The binder covered a patch on a DNA-binding PadR family transcriptional regulator from bacteria. Helices there presented tyrosines, an isoleucine and a proline flanked by glycines, while neighbouring loops supplied a histidine, a glutamate and arginines.

Target sequence: MDGLGRFAEPSVLILTSLAGGPKHGYALIKDIEGLAGTVVGPGTLYAALSRLQKSRLIEALPEEERRRPYQITPTGVQALRTYLEQARQVSTVGLKRLTAFA

Starting sequence of the 91-residue minibinder: SVSLKNQKELLALTDELESLLKEFVVKHNASQFDVNELKEIVSLMRKFAGDAEKFRNYLSDIDQVVDEYPDSEIKKKIISVADKLEKIAKQ

Predicted structure:
Amino acid sequence: MDGLGRFAEPSVLILTSLAGGPKHGYALIKDIEGLAGTVVGPGTLYAALSRLQKSRLIEALPEEERRRPYQITPTGVQALRTYLEQARQVSTVGLKRLTAFA
Amino acid sequence: SVSLKNQKELLALTDELESLLKEFVVKHNASQFDVNELKEIVSLMRKFAGDAEKFRNYLSDIDQVVDEYPDSEIKKKIISVADKLEKIAKQ
């Protein structure tokens, strides 16, 4: 990972995790670590959650036992899908061009 | 927002919580992942002692980490302090 920085924006990783179902903060951190190998710390997580909520890409569900789950919205699903489709196109072209170096 | 009196009380109890968490990580042989998470969470609780919503979010993360470990006397003490912190933050 050196030189290219962090794999994927925290917001994209959060939306990807929430596409699998509602989750609260620690559950998000753990899921992101498992799916991307990236540790998103609590401060970065909640800053990204705040931005996503203001943009209406996610919403907070009712609090239970001091836990506040978040859920991806229909707008968030559409935004994530568009992002992932563009990422797939770039990845396809990039990997194809890298075959020249094999 | 949190009153100045309540902020001082939250910070004092957060210091107590940190001491208990240091004992907890030793008692339970907590993973380095969880040790690092707990340290960052405590730092954020101090930073946001004036913001009840953010403070309570970070306090909730403490509960979630600690809940992954077996019951113990130190775990009971942590839960008791977390309950006090939650009560003050809701005021």

The binder's second and third helices lay against the target's Tyr26, Pro42 and Tyr46, and its third and fourth helices met a charged target loop carrying Glu63, Arg66 and Arg67. Every structure described here, like every gain, loss or lack of change, was a computational estimate and not a measurement. Each variant made one swap in the working design, meaning the best design up to that point.

## Variant 1: E86D

E86D likely made the binder neither tighter nor looser in the model. On the binder's fourth helix, Glu86 rested against the target's Arg66, close to the like charge of target Glu63. The shorter aspartate preserved both the contact and the potential repulsion, and the starting design stayed in place.

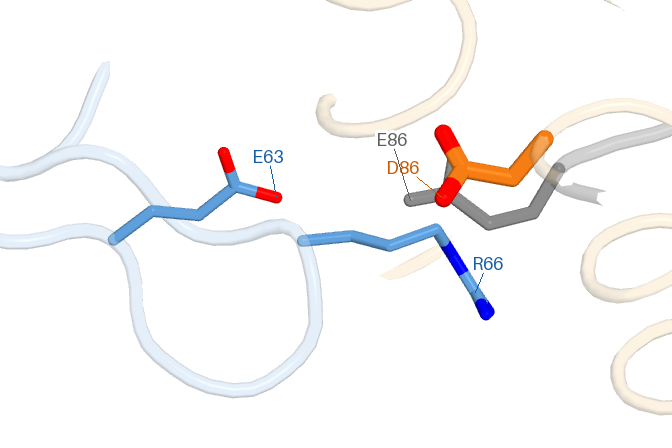
E86D is shown with the old side chain in gray, the new one in orange, and the target's Glu63 and Arg66 in blue. Each close-up shows one of several predicted models, with close polar atoms joined by dashes; the text follows the consensus of the predictions, so the two can differ.

## Variant 2: E37I

With E37I, predicted binding improved greatly. Glu37, on the binder's second helix, had only grazed the target's Ile29, Val39 and Pro42. Isoleucine settled against that proline, and the binder's Glu40 gained a hydrogen bond to the backbone of target Gly43. A nonpolar side chain probably suited these surroundings better than a carboxylate, which is costly to shield from water. The swap entered the working design.

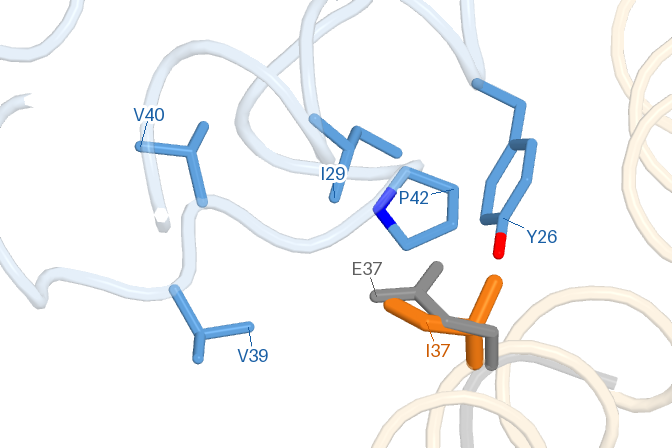
E37I is shown among the target's Tyr26, Ile29, Val39 and Pro42.

## Variant 3: D83L

When the binder was modified by D83L, its computed affinity held steady. Asp83, on its fourth helix, had formed a salt bridge with the target's Arg66, which leucine scarcely reached. That ion pair apparently contributed little, as is common where water competes for both charges. The swap was not kept.

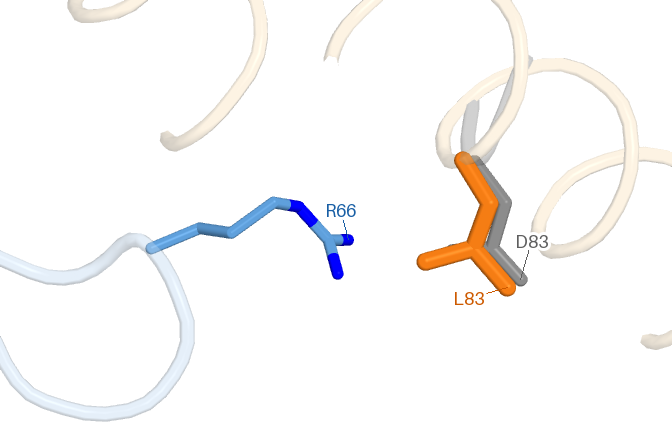
D83L is shown beside the target's Arg66.

## Variant 4: D67M

D67M was judged inconsequential for predicted binding. Asp67, on the binder's third helix, had paired with the target's Arg67, whereas methionine found no lasting contact. The binder's Gln64 also lost its hydrogen bond to the backbone of target Tyr26. Neither loss carried an evident cost here, and the working design retained aspartate.

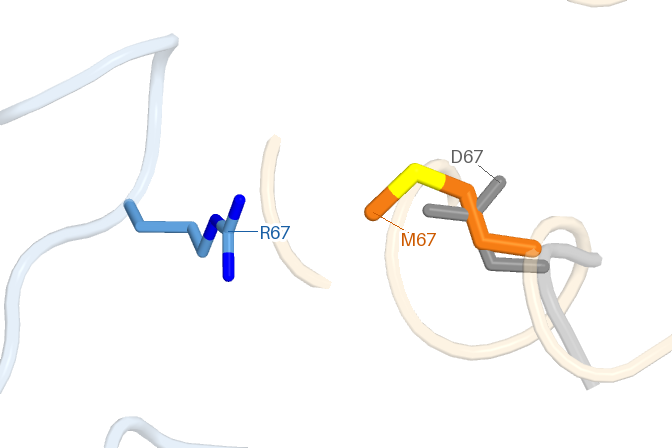
D67M is shown beside the target's Arg67.

## Variant 5: E40V

The computed effect of E40V on binding was strongly negative. From the binder's second helix, Glu40 had lain against the target's Gly41 and Pro42 and hydrogen-bonded to the backbone of Gly43. Valine touched the target's Pro42, Gly43 and Tyr46 but could not form that bond.

Elsewhere, binder Phe33 came away from target Val39, binder Ile41 left target Pro42, and binder Gln64 lost its bond to the target's Tyr26 backbone. These scattered losses suggested that the glutamate helped position the whole binder. It was retained.

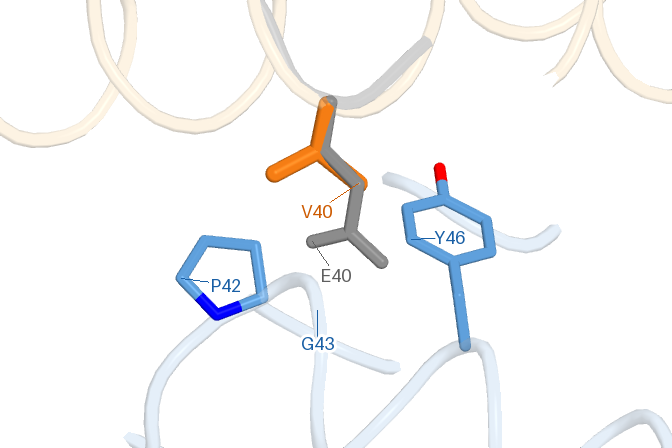
E40V is shown near the target's Pro42, Gly43 and Tyr46, with the old binder laid onto the new pose.

## Variant 6: Q64E

Q64E was predicted to leave the binder about as tight as the working design. Gln64, on its third helix, touched the target's His24, Tyr26 and Arg67, with hydrogen bonds to the histidine and the tyrosine's backbone. Glutamate, nearly identical in shape, kept all of these and added a bond to the backbone of target Ala27. The addition brought no clear advantage, so glutamine stayed.

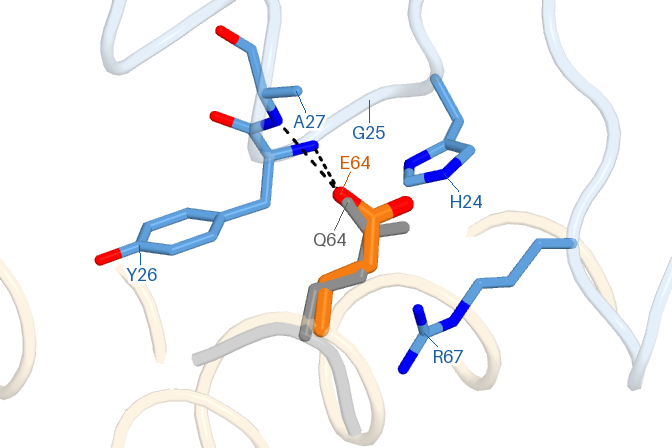
Q64E is shown with the target's His24, Tyr26, Ala27 and Arg67.

## Variant 7: D61M

With D61M, modelled binding improved. Asp61, on the binder's third helix, had hydrogen-bonded to the target's Tyr46 and to the backbone of its Tyr26. Methionine gave up those bonds and nestled among the target's Tyr26, Ile29, Pro42 and Tyr46. Binder Tyr58 gained contact with target Gly43, while binder Gln64 lost its bond to target His24.

A flexible nonpolar chain probably gained more by filling this hydrophobic space than a partly buried charge had earned from hydrogen bonds. D61M joined E37I in the working design.

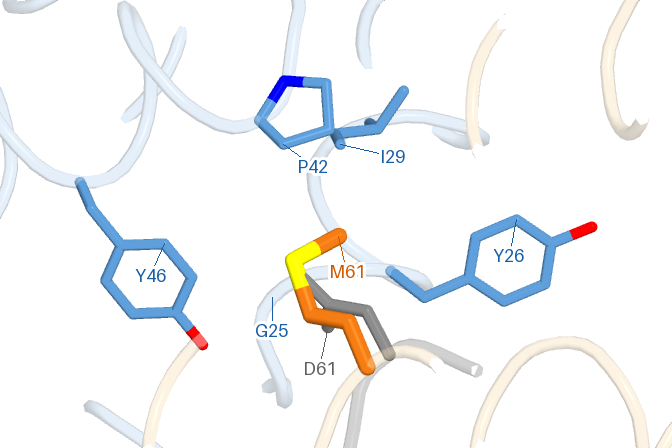
D61M is shown among the target's Tyr26, Ile29, Pro42 and Tyr46.

## Variant 8: D34M

After the swap D34M, predicted affinity fell sharply. Asp34, on the binder's second helix, had hydrogen-bonded to the target's Tyr26, and methionine merely leaned on it. The binder rearranged around the change: its Glu68 took up a bond to that tyrosine, its Gln64 regained the bond to target His24, its Ile37 shifted from target Tyr26 to Pro42, and its Phe33 left target Ile29. The new contacts apparently could not replace the arrangement that aspartate supported, and the swap was dropped.

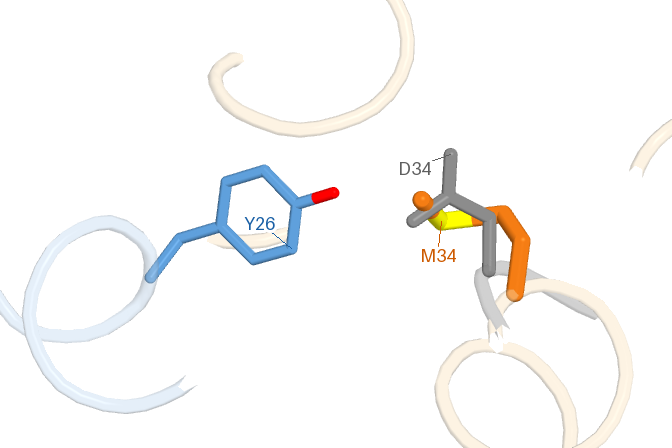
D34M is shown beside the target's Tyr26.

## Variant 9: R56I

R56I was rated neutral for predicted binding. On the binder's third helix, Arg56 had formed a salt bridge with the target's Glu63, while isoleucine made no stable contact. The target's Arg66 meanwhile gained contact with binder Ser60 and a salt bridge with binder Glu86, which may have offset the loss. The working design was unchanged.

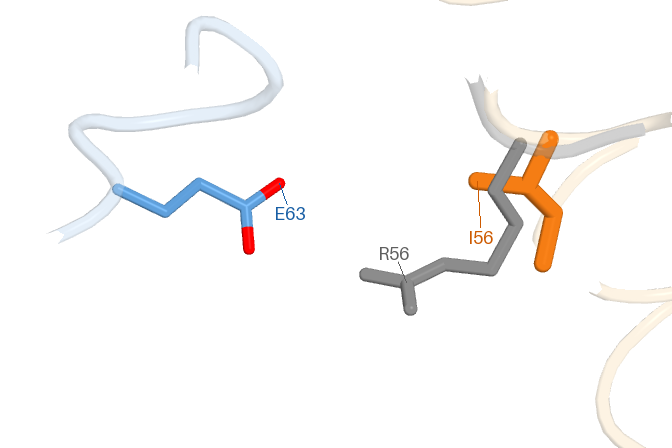
R56I is shown with the target's Glu63.

## Variant 10: S60Q

The computed outcome of S60Q was flat. Ser60, on the binder's third helix, had hydrogen-bonded to the backbone of target Arg66. The longer glutamine lay against that arginine and bonded to target Glu63 instead, and binder Gln64 recovered its bond to target His24. The exchange appeared roughly even, and serine remained.

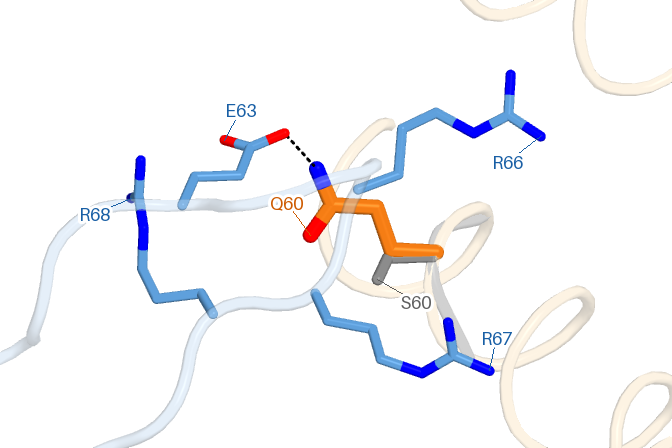
S60Q is shown with the target's Glu63, Arg66, Arg67 and Arg68.

## Variant 11: Q64V

Q64V was predicted to make a much looser binder. Valine still touched the target's His24, Tyr26 and Arg67, and binder Ser60 gained contact with target Arg66, but the hydrogen bond to the target's Tyr26 backbone disappeared. A short, branched side chain probably lacked the reach and polar tip this site favored. Since the same bond had vanished harmlessly with D67M, its loss alone did not explain so large a drop. Glutamine was kept.

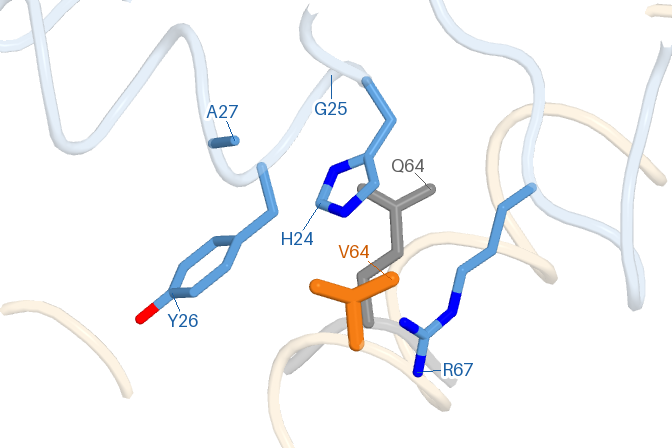
Q64V is shown with the target's His24, Tyr26 and Arg67.

## Variant 12: N57L

With N57L, modelled binding remained about the same. On the binder's third helix, leucine rested against the target's Tyr46 as asparagine had. Binder Arg56 lost its salt bridge to target Glu63, and binder Ser60 its bond to the target's Arg66 backbone. Added hydrophobicity brought no net benefit here, and the swap was set aside.

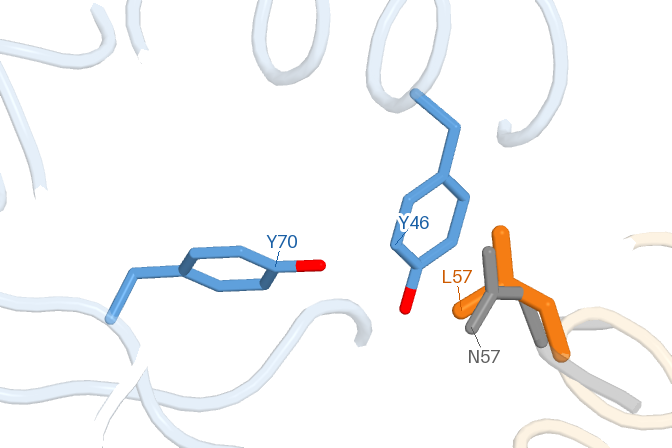
N57L is shown near the target's Tyr46 and Tyr70.

## Variant 13: Q64Y

When Q64Y was introduced, expected affinity fell. Tyrosine kept contact with the target's His24, Tyr26 and Arg67 but bonded to the target backbone at Arg68 instead of Tyr26. Binder Asn57 also gained a bond to target Arg68, while binder Ser60 traded its backbone bond with target Arg66 for simple contact. Together with the valine result, this suggested a preference for the shape and polar tip shared by glutamine and glutamate. The swap was discarded.

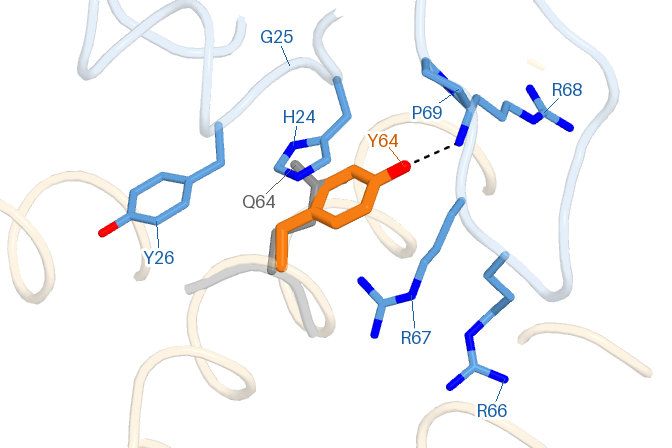
Q64Y is shown with the target's His24, Tyr26, Arg67 and Arg68.

## Variant 14: E86Y

E86Y was judged to make little difference to predicted binding. Tyrosine stayed against the target's Arg66 and removed the like charge near target Glu63, and binder Gln64 regained its bond to target His24. However, salt bridges were lost between binder Arg56 and target Glu63, and between binder Asp63 and target Arg66. Gains and losses may have cancelled, and glutamate stayed.

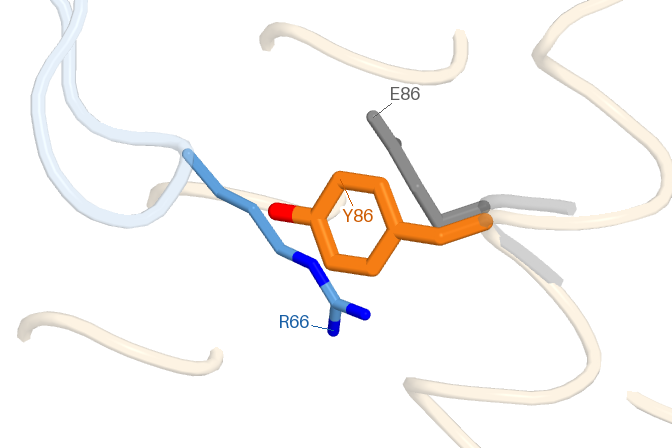
E86Y is shown beside the target's Arg66.

## Variant 15: I41S

The computed effect of I41S on binding was positive. Ile41, on the binder's second helix, had pressed against the target's Pro42, which serine only brushed. The contacts alone did not explain the gain, although a smaller side chain may have given its neighbours room to settle around the proline. The working design became E37I/I41S/D61M.

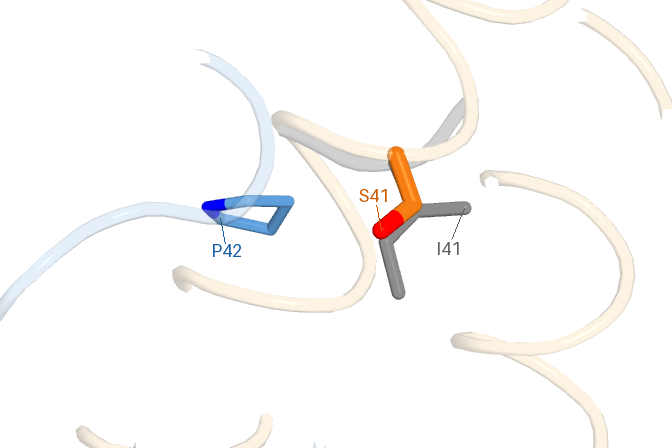
I41S is shown beside the target's Pro42.

## Variant 16: R56K

R56K likely left the modelled binder neither tighter nor looser. Lysine kept the positive charge but not the salt bridge to the target's Glu63, and it found no other steady partner. As with R56I, binder Glu86 paired with target Arg66. The arginine again seemed dispensable, but with nothing gained it was left in place.

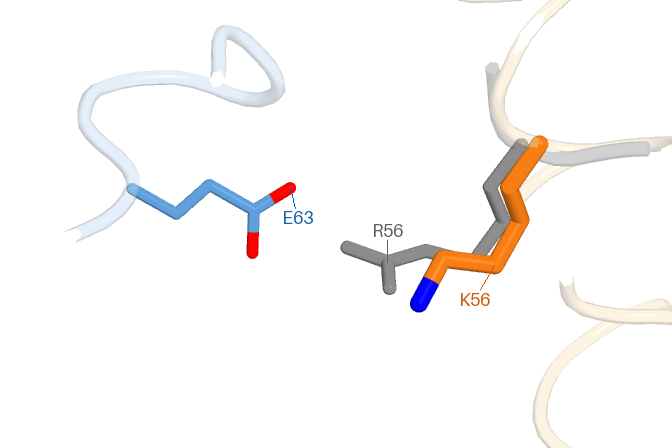
R56K is shown with the target's Glu63.

## Variant 17: Y58F

With Y58F, predicted binding was essentially unchanged. On the binder's third helix, either ring lay against the target's Pro42, Gly43 and Tyr46. The contact therefore seemed to rest on the ring, with little help from the hydroxyl group. The working design kept tyrosine.

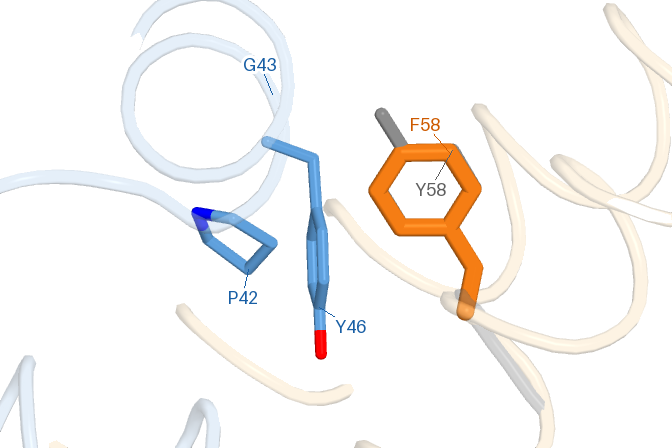
Y58F is shown with the target's Pro42, Gly43 and Tyr46.

## Variant 18: S41Y

Once the binder was modified by S41Y, its computed affinity fell steeply. Tyrosine restored close contact with the target's Pro42, but binder Tyr58 lost its own hold on that proline. Binder Glu40 also lost both its contact with target Gly41 and its bond to the backbone of target Gly43. The bulky ring probably crowded out more useful interactions, consistent with serine outranking isoleucine here. Serine was retained.

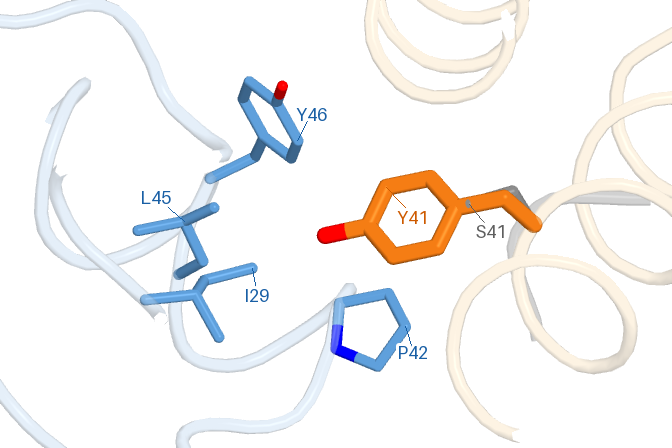
S41Y is shown among the target's Ile29, Pro42, Leu45 and Tyr46.

## The best design and the target's preferences

The best design overall was E37I/I41S/D61M. It was predicted to bind far better than the start, and its interface was modelled with confidence.

Final sequence: SVSLKNQKELLALTDELESLLKEFVVKHNASQFDVNILKESVSLMRKFAGDAEKFRNYLSMIDQVVDEYPDSEIKKKIISVADKLEKIAKQ

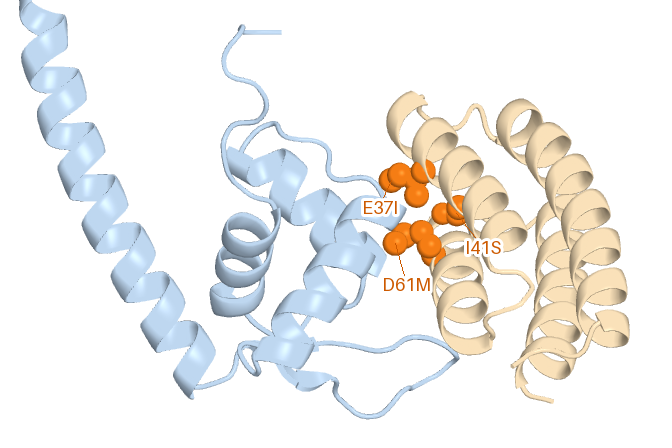
The final complex is shown with the target in pale blue, the binder in pale orange, and the side chains changed by E37I/I41S/D61M as orange spheres.

The predictions favored nonpolar side chains over the target's Tyr26, Ile29, Pro42 and Tyr46, with isoleucine at binder position 37 and methionine at 61 preferred to acidic residues. Either tyrosine or phenylalanine served at 58. Binder positions 56, 60, 67, 83 and 86, which faced the charged loop, tolerated the individual swaps tried without improving, as did 57.

Around the nonpolar centre, the models favored particular polar side chains on the binder: Asp34 for the target's Tyr26, Glu40 for the target backbone at Gly43, and glutamine or glutamate at 64 for the target backbone at Tyr26. They also favored a small residue, serine, at binder position 41. The changes they argued against were replacing those polar residues with hydrophobic or aromatic ones and putting bulk at position 41, beside the target's Pro42.